# Editing an antibody Fv against a divalent cation tolerance protein

A lone phenylalanine stood out in an otherwise largely polar site, among glutamates, lysines, an aspartate and an arginine carried mostly on helices. The site belonged to the periplasmic divalent cation tolerance protein of Lentisphaera, and the binder was an antibody Fv. All structures and changes in binding described here were computed, and none was measured.

Target sequence: MLLVYTPCSSKEEAKFIASSLLKEGLIACANIIPNINSLYVWEGIVKDEEEFLLFAKCKEENKQGVEDRITELHSYECPCILQFSPTKTNTPFEAWLNNQ

Starting Fv: VH: DVQLQESGPSLVKPSQTLSLTCSVTGDSILVKSASWIRKFPGNRLEYMGYVTSSGFTEYNPSLKSRISITRDTSKNQYYLDLNSVTTEDTATYYCANVNLKYWGQGTLVTVSA VL: DIVLTQSPATLSVTPGNSVSLSCRASQSVDGVLHWYQQKSHESPRLLIKFASESMSGIPSRFSGSGSGTDFTLSINSVETEDFGMYFCQQAYEDPYTFGGGTKLEIK

Predicted starting complex, target first:
């Protein structure tokens, strides 16, 4: 399985992306972490912006489809989309995810 | 920058199949899924359905028995087939990406005997 | 299907004045409501997504507000290029539906 990480501009966007991916069978489930701080340097100034983190869980076979759909649905021109392989997933959850 | 363009016949007879092509040019990575939308005389818009890069499709239930939306990834093209048309299918047909940010120019299709 | 009712059907305004366009949903769409502009012989242009999030390149005189069932598109100091049709659209529940539109015309 893979964990998919993408910050979104709003809760509504994060929920819309997650719902679309679920409907299309690309992810098994998702969590939304509200009110994250995104810090970065822009023109010599540290910016601090509020975002909403979408964390999704998918099968490895869907990794490209998930990236493609998030890119297309996302409001950002260059969204951050990270995918992680867990070192281990507990057996009952992995079985459930593979049947989704 | 990306551009979508609809093509196909402007006149179709009742009971025939309406077939349209949406061609994507420019930065085609921005359009890996496509929607079809139509605008009837009188300015009513109807969302018809979409197809994704993974082949998932969803259609408006009012059209589900008559509609097919497909794609050819090698050509960056998307297709609309609407079977058994009537004069009530006369409309301007648009293709767009699935979040409706990029739209084609639209093509008027008249269904008339 | 979720019905979106836009009012007024036609809005006549002198350039420089401000206007508000209404979209009311038959049931809650939370904030999943988008606004489009369509000028004569053009395709629709997405202005505002998720009720209040302006698209890149849209003039700041356009703004959106609302949640649930009642939504508003505001245009501060209307310019001559703003005349045309305005549609709301919900993407909360399948099938997606559009409002009947408001025509913004010169007074």
């Amino acid at each position: 399985m893979l964990l998919v990480y993408t910050p979104c501009s709003s809760k509504e966007e994060a929920k819309f992306i997650a719902s679309s991916l679920l409907k299309e069978g690309l992810i098994a489930c998702a969590n939304i972490i509200p009110n994250i701080n995104s810090l970065y340097v822009w023109e010599g100034i540290v910016k601090d912006e509020e975002e909403f983190l979408l964390f999704a869980k998918c099968k490895e076979e869907n990794k490209q489809g998930v990236e493609d759909r998030i890119t297309e649905l996302h409001s950002y021109e260059c969204p951050c989309i990270l995918q992680f392989s867990p070192t281990k997933t507990n057996t009952p959850f992995e079985a459930w995810l593979n049947n989704q | 920058d990306v551009q979508l363009q609809e093509s196909g016949p402007s006149l179709v007879k009742p009971s025939q199949t309406l077939s349209l092509t949406c061609s994507v040019t420019g930065d085609s990575i921005l359009v890996k899924s496509a929607s079809w939308i139509r605008k009837f005389p009188g300015n009513r818009l109807e969302y018809m359905g979409y197809v994704t890069s993974s082949g998932f499709t969803e259609y408006n239930p009012s059209l589900k028995s008559r509609i097919s939306i497909t794609r050819d990834t090698s050509k960056n093209q998307y297709y609309l087939d609407l079977n058994s048309v009537t004069t009530e299918d006369t409309a301007t047909y648009y293709c767009a990406n699935v979040n409706l940010k990029y739209w084609g120019q639209g093509t008027l299709v008249t269904v008339s005997a | 299907d979720i019905v979106l009712t836009q009012s007024p059907a036609t809005l006549s305004v002198t350039p420089g004045n401000s206007v508000s366009l209404s979209c009311r949903a038959s049931q809650s769409v939370d904030g999943v409501l988008h606004w489009y502009q369509q000028k004569s012989h053009e395709s629709p242009r997405l202005l505002i997504k998720f009720a209040s999030e302006s698209m890149s390149g849209i003039p700041s005189r356009f703004s959106g507000s609302g949640s649930g069932t009642d939504f508003t598109l505001s245009i501060n100091s209307v310019e001559t290029e703003d005349f045309g049709m305005y549609f709301c659209q919900q993407a909360y529940e399948d099938p997606y539906t559009f409002g009947g539109g408001t025509k913004l015309e010169i007074k």

Residues were numbered sequentially along each chain, not by an antibody scheme. Binder residues are marked VH or VL, and unmarked residues belong to the target. At the start, VH lay against Lys23, Glu24, Asp68, Arg69 and Glu72, while VL met Glu12, Glu13 and the phenylalanine, Phe16. Each design was made from the best one so far, the baseline, and compared with it.

## Design 1: VH S33E

VH Ser33, in CDR-H1, hydrogen-bonded to Arg69 and Glu72 and also made a backbone hydrogen bond with Glu72. Replacing it with glutamate was predicted to weaken binding, and the edit was dropped. No reliable pose emerged, so the new contacts were unknown. A longer, acidic side chain may have been hard to fit beside Glu72.

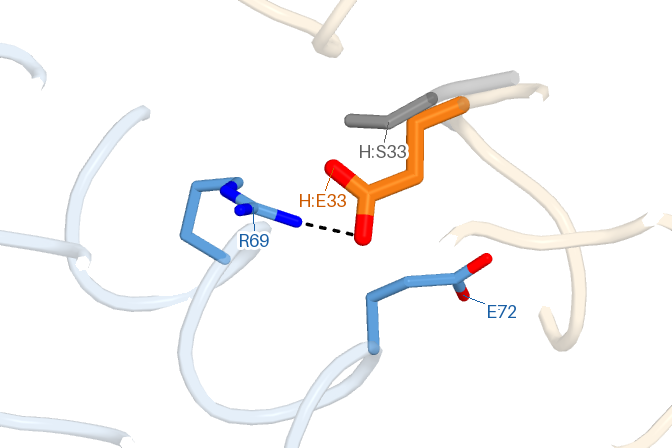
VH S33E beside Arg69 and Glu72, with the old side chain in gray, the new one in orange and target residues in blue. Only one of the repeated predictions is pictured each time, with dashes for its possible hydrogen bonds; the text follows the consensus of the predictions, so the two can differ.

## Design 2: VL A91L

VL Ala91, in CDR-L3, only grazed Phe16. With leucine in its place, predicted binding was improved, and this design became the baseline. The leucine packed against the ring, probably burying nonpolar surface that a methyl group could scarcely reach.

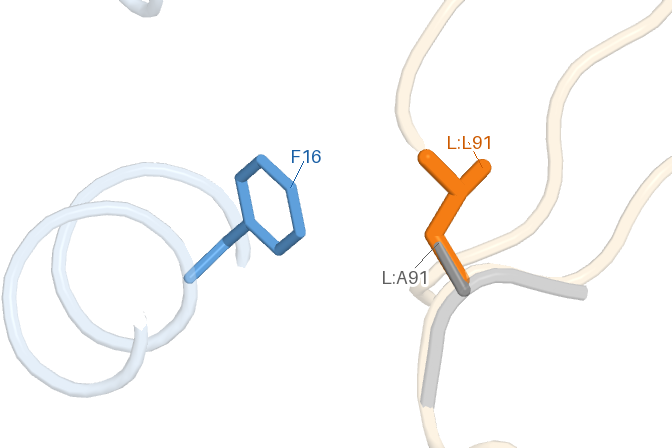
VL A91L beside Phe16.

## Design 3: VH V98S

VH Val98, in CDR-H3, rested against Glu72. The edit to serine was predicted to stabilize the complex and was carried forward. Serine kept that contact and added a hydrogen bond to Arg69, while neighbouring VH Asn99 came to pack on Leu73 and bond to the backbone of His74. A small hydroxyl side chain plausibly suited these charged surroundings better than a branched hydrocarbon.

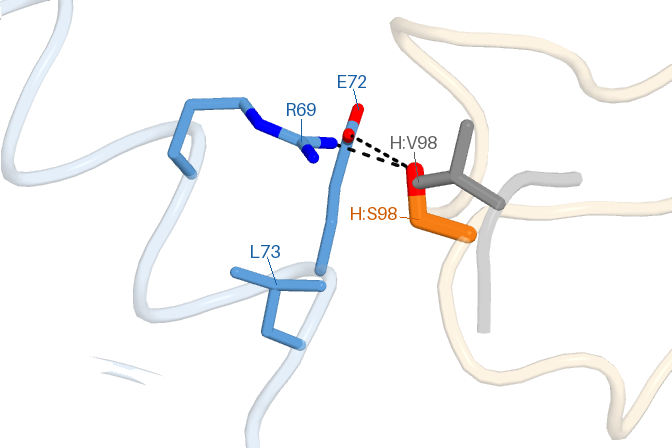
VH V98S with Arg69, Glu72 and Leu73.

## Design 4: VL L91A

This edit returned VL Leu91, which packed on Phe16, to alanine. The design was predicted to bind worse, so leucine stayed. Alanine again barely reached the ring, and contacts were also lost between VH Ser98 and Glu72, VH Asn99 and His74, and VL Lys49 and Ser75. The reversal supported the value of packing at this position.

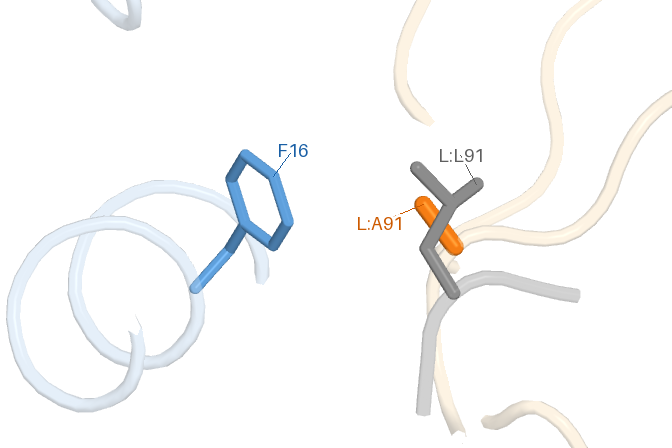
VL L91A beside Phe16.

## Design 5: VL G31N

VL Gly31, in CDR-L1, made only slight contact with Glu12. Asparagine here was predicted to be harmful and was not kept. It packed on Glu12 and hydrogen-bonded to it, and VH Glu58 gained a salt bridge to Lys23. However, CDR-H3 lost contacts with Glu72, Leu73 and His74, and VL Glu53 came near the like-charged Glu13. The added side chain may have shifted the Fv at the expense of its fit elsewhere.

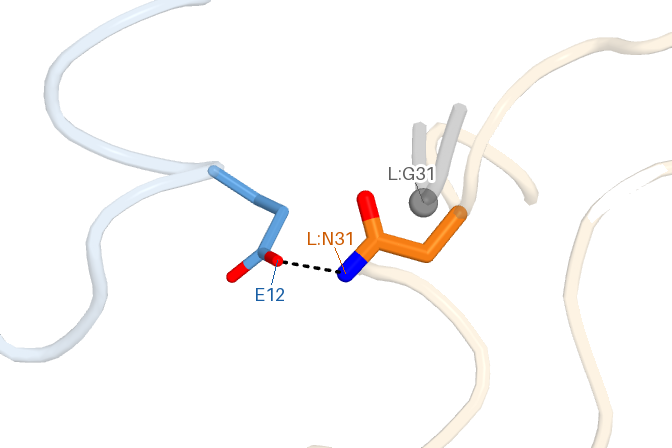
VL G31N beside Glu12.

## Design 6: VH V31T

VH Val31, in CDR-H1, had no lasting contact with the target. Threonine, similar in shape but polar, left predicted binding unchanged, and the baseline stood. It packed on Asp68, but VH Lys32 lost its salt bridge to that residue and its backbone hydrogen bond with Glu72. Gains and losses may have cancelled.

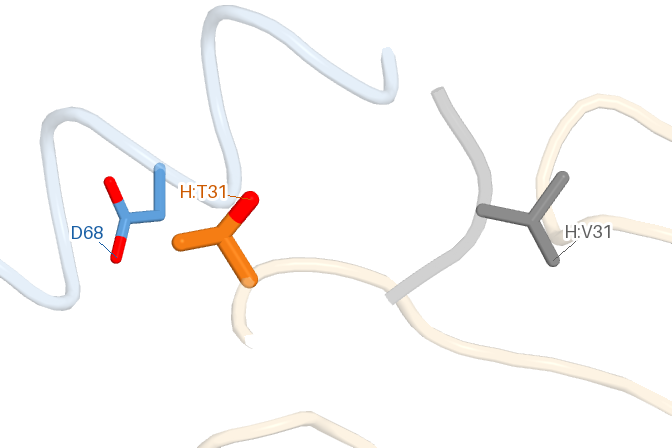
VH V31T beside Asp68, with the old binder laid onto the new pose.

## Design 7: VL E53Q

VL Glu53, in CDR-L2, hydrogen-bonded to the loop residues Ser9 and Ser10 and lay close to the like-charged Glu12. The edit to glutamine was predicted to be harmless, though of no benefit, and was not adopted. The amide kept the hydrogen bonds without the charge, suggesting that the repulsion had cost little.

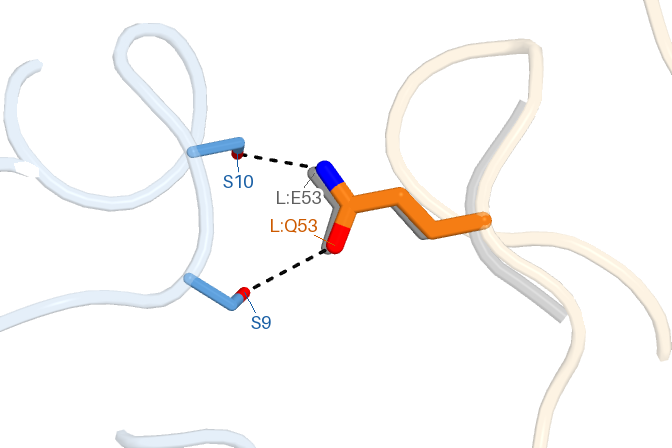
VL E53Q with Ser9 and Ser10.

## Design 8: VH V31S, VH Y102L and VL D94N

VH Val31 lacked a steady partner, VH Tyr102 in CDR-H3 brushed Glu77, and VL Asp94 in CDR-L3 formed a salt bridge with Lys23. When they became serine, leucine and asparagine respectively, predicted binding was unchanged, and the baseline was retained.

VH Ser31 packed on Asp68, while the other new residues made no steady contact. VH Lys32 again lost its bonds to Asp68 and Glu72. Lys23 lost its hydrogen bond to VH Tyr50 but gained a salt bridge from VH Glu58, perhaps offsetting the missing aspartate.

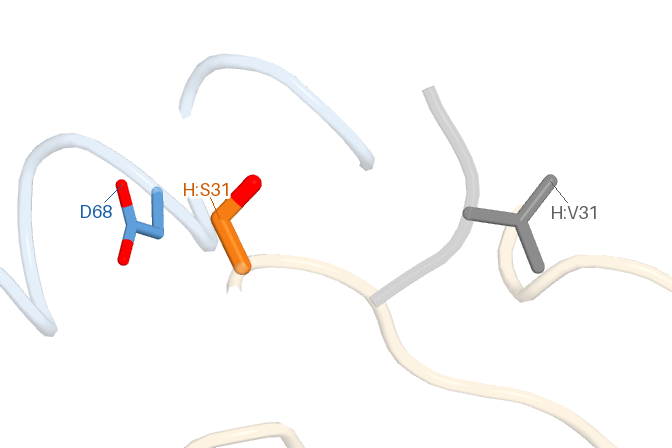
VH V31S beside Asp68, with the old binder laid onto the new pose.

## Design 9: VH L30K, VH S54T and VL Y96W

VH Leu30 in CDR-H1 skimmed Glu72, VH Ser54 in CDR-H2 had no steady contact, and VL Tyr96 in CDR-L3 hydrogen-bonded to Lys23. Together the edits were predicted neither to strengthen nor to weaken binding, and none was kept. The lysine found no partner, the threonine just reached Leu26, and the tryptophan exchanged the bond to Lys23 for packing on Phe16. With VH Lys32 and VH Tyr50 also losing polar contacts, the extra packing may only have broken even.

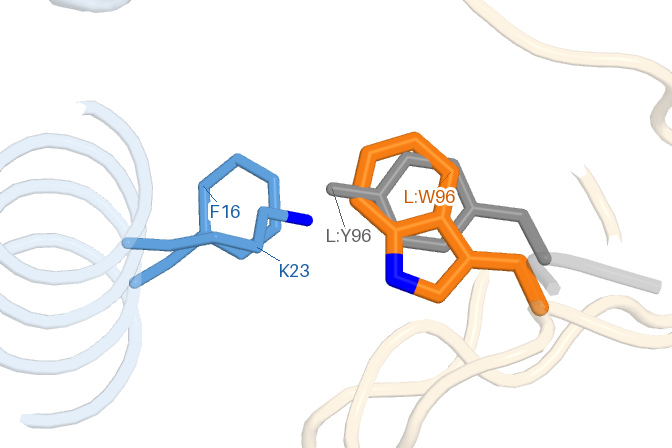
VL Y96W with Phe16 and Lys23.

## Design 10: VH S33A

Alanine removed the hydroxyl through which VH Ser33 bonded to Arg69 and Glu72. This edit was predicted to be harmless, and the baseline remained. VH Ala33 made a backbone hydrogen bond with Glu72; elsewhere VL Lys49 gained a salt bridge to Glu13 and VH Tyr50 lost its bond to Lys23. Set beside the glutamate result, this suggested that small size mattered more than the hydroxyl.

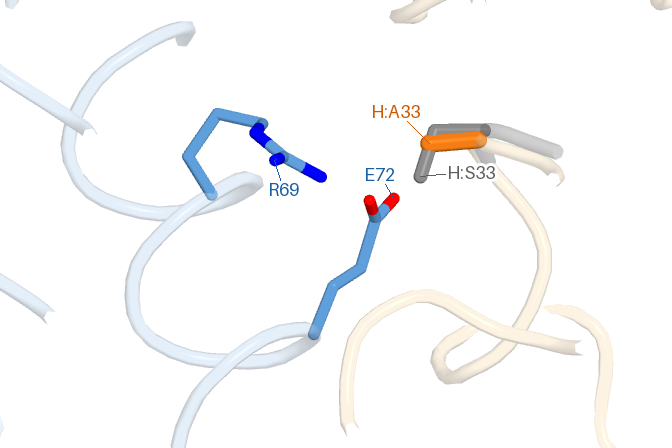
VH S33A with Arg69 and Glu72.

## Design 11: VH F56Y

VH Phe56, in CDR-H2, lay against Lys23 and Glu24. With tyrosine the design was predicted to bind about as well, so phenylalanine stayed. The ring packed on the same residues, its hydroxyl gained no bond, and VH Tyr50 lost its bond to Lys23. The shared ring presumably did the work.

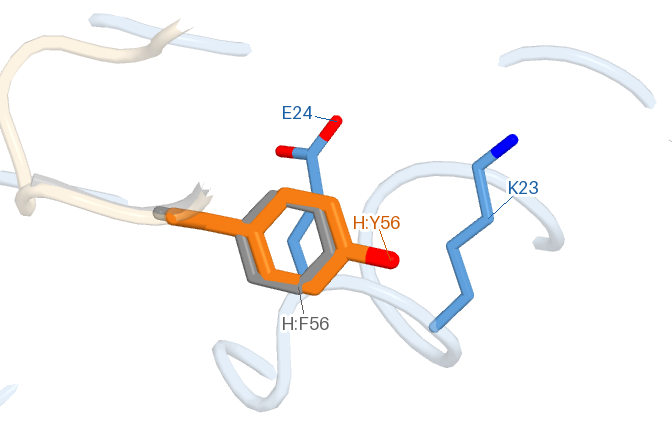
VH F56Y with Lys23 and Glu24.

## Design 12: VL D94Q

VL Asp94, the salt-bridge partner of Lys23, was changed to glutamine. This was predicted to destabilize the complex and was discarded. Glutamine made no steady contact, and VH Tyr50 lost both its bond to Lys23 and its packing on Glu24, although VH Glu58 formed a bridge to Lys23. Lost charge alone was an incomplete explanation, since asparagine had been tolerated in design 8. The longer side chain, or the absence of that design's other edits, may have made the difference.

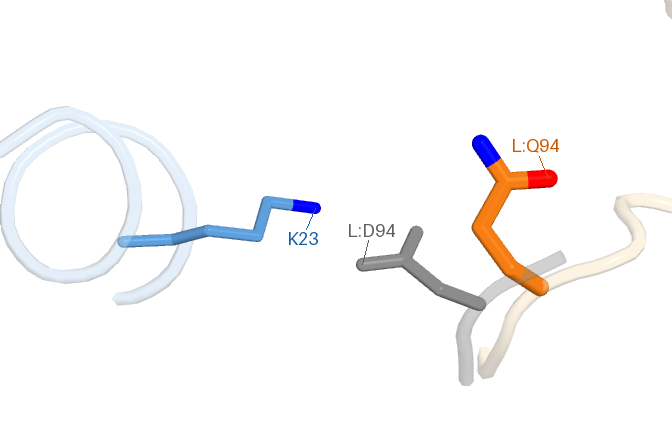
VL D94Q beside Lys23.

## Design 13: VH V31T, VL V32I and VL E53Q

VH Val31 had no steady contact, VL Val32 in CDR-L1 lightly touched Phe16, and VL Glu53 bonded to Ser9 and Ser10 near Glu12. The combination was predicted to be helpful, and all three edits entered the baseline.

VL Ile32 packed on Glu12 and Phe16, VH Thr31 packed on Asp68, and VL Gln53 kept the bond to Ser9. VH Lys32 traded its bonds with Asp68 and Glu72 for packing on Glu72, while VH Tyr50 and VH Thr52 gained packing on Lys23 and Glu24 respectively. Because the other edits had each been neutral alone, fuller coverage of Phe16 by isoleucine was a plausible cause, but that edit was never isolated.

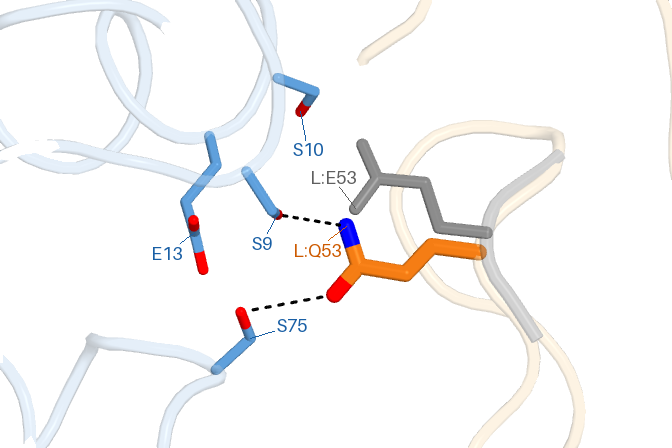
VL E53Q with Ser9, Ser10, Glu13 and Ser75.

## Design 14: VH S98R, VH N99V and VL G31L

VH Ser98 bonded to Arg69 and packed on Glu72, while VH Asn99 now only grazed Glu72, as VL Gly31 did Glu12. With arginine, valine and leucine in their places, predicted binding was greatly reduced, and the baseline was kept.

The arginine packed on Glu72 and Leu73, the valine on Leu73 and the leucine on Glu12. CDR-H2 gained hydrogen bonds to Glu24 and Arg69, but Arg69 lost those from VH positions 33 and 98. Added bulk may have unseated the loops, though no single edit could be blamed.

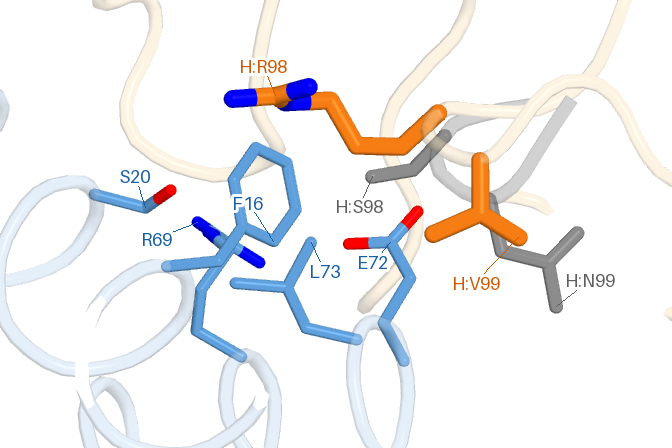
VH S98R and VH N99V with Phe16, Arg69, Glu72 and Leu73.

## Design 15: VH S33R, VL F50M and VL L91I

VH Ser33 bonded to Arg69 and Glu72, VL Phe50 in CDR-L2 packed on Glu12, Glu13 and Phe16, and VL Leu91 also packed on Phe16. The design carrying all three edits was predicted to bind far worse and was set aside. It had no dependable pose from which to read contacts. Crowding by arginine beside Arg69 and disturbed packing around Phe16 were both possible causes.

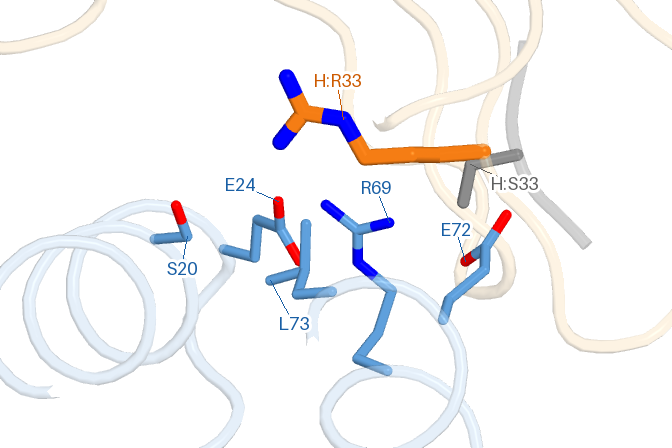
VH S33R with Glu24, Arg69, Glu72 and Leu73, the variant laid onto the earlier design's pose.

## Design 16: VL Q53P

VL Gln53 hydrogen-bonded to Ser9. Proline left predicted binding unchanged and was not adopted. It made no steady contact with the target, which implied that the bond to this loop contributed little.

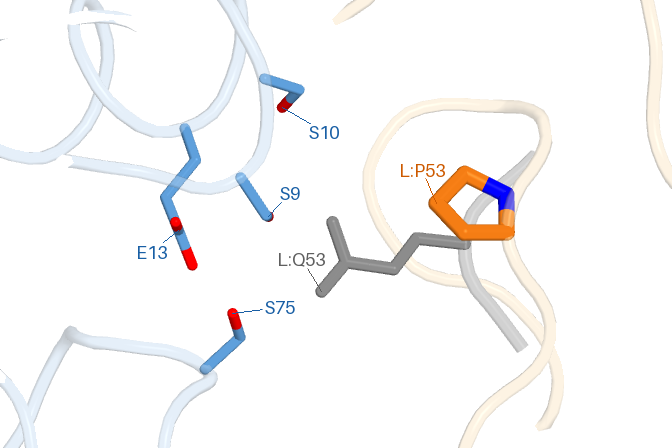
VL Q53P with Ser9, Ser10, Glu13 and Ser75.

## Design 17: VH F56Y

VH Phe56 still packed on Lys23 and Glu24 when tyrosine was tried in the newer baseline. The edit was again predicted to be harmless without being helpful, and was not kept. Tyrosine made the same contacts, so either ring appeared to serve.

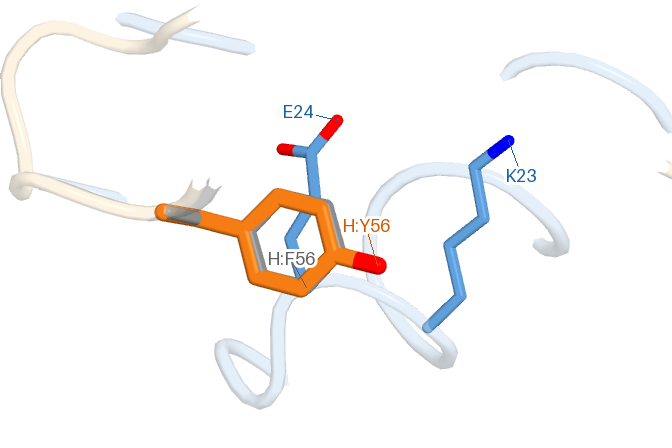
VH F56Y with Lys23 and Glu24.

## Design 18: VH S33D, VH N99F and VL G31R

VH Ser33 bonded to Arg69 and Glu72, whereas VH Asn99 and VL Gly31 made only glancing contact with Glu72 and Glu12 respectively. These edits together were predicted to destabilize the complex severely and were rejected.

The aspartate formed a salt bridge with Arg69 but sat close to the like-charged Glu72. The phenylalanine packed on Phe16 and Leu73, and the arginine bridged to Glu12. Meanwhile VH Lys32 lost its packing on Glu72, and VH Tyr50 its packing on Lys23 and Glu24. Repulsion and crowding may have outweighed the new salt bridges, but the edits could not be separated.

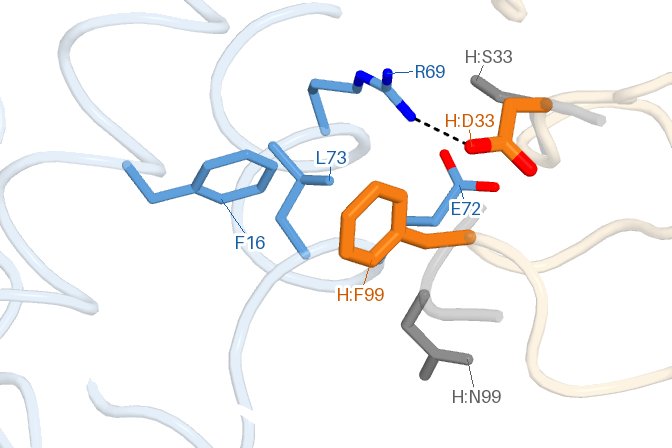
VH S33D and VH N99F with Phe16, Arg69, Glu72 and Leu73.

## The best design and what the target wants

Design 13 was the best overall. It carried VH V31T and V98S with VL V32I, E53Q and A91L, had a confidently modelled interface, and was predicted to bind far better than the starting Fv.

Final Fv: VH: DVQLQESGPSLVKPSQTLSLTCSVTGDSILTKSASWIRKFPGNRLEYMGYVTSSGFTEYNPSLKSRISITRDTSKNQYYLDLNSVTTEDTATYYCANSNLKYWGQGTLVTVSA VL: DIVLTQSPATLSVTPGNSVSLSCRASQSVDGILHWYQQKSHESPRLLIKFASQSMSGIPSRFSGSGSGTDFTLSINSVETEDFGMYFCQQLYEDPYTFGGGTKLEIK

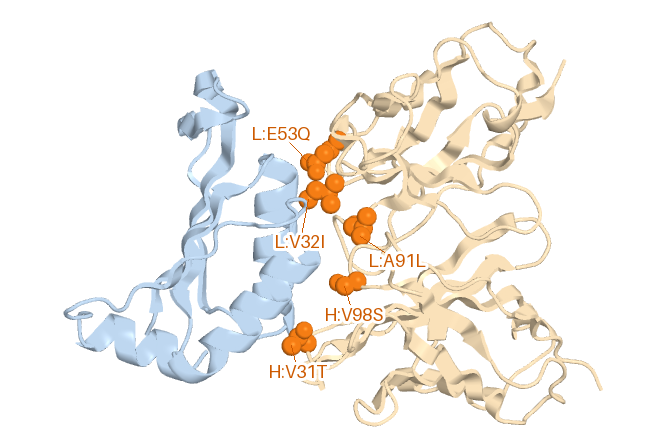
The whole final complex, with the target in pale blue, the binder in pale orange and side chains that differ from the start as orange spheres.

The predictions favored nonpolar packing around Phe16, most clearly from VL Leu91, alongside VL Phe50 and probably VL Ile32. Against Arg69 and Glu72 they favored small side chains: serine at VH 98, and serine or alanine at VH 33. At Lys23 and Glu24, the favored arrangement kept VH Tyr50, either aromatic ring tested at VH 56, and aspartate rather than glutamine at VL 94. VH 31 and VL 53 tolerated several residues.

The predictions argued against charged side chains at VH 33 and against replacing VL Gly31, although only one edit at each was tested alone. They also warned against added bulk at VH 98 and 99, on evidence from combined edits only. New salt bridges and hydrogen bonds did not reliably improve predicted binding, especially when existing contacts were lost along the way.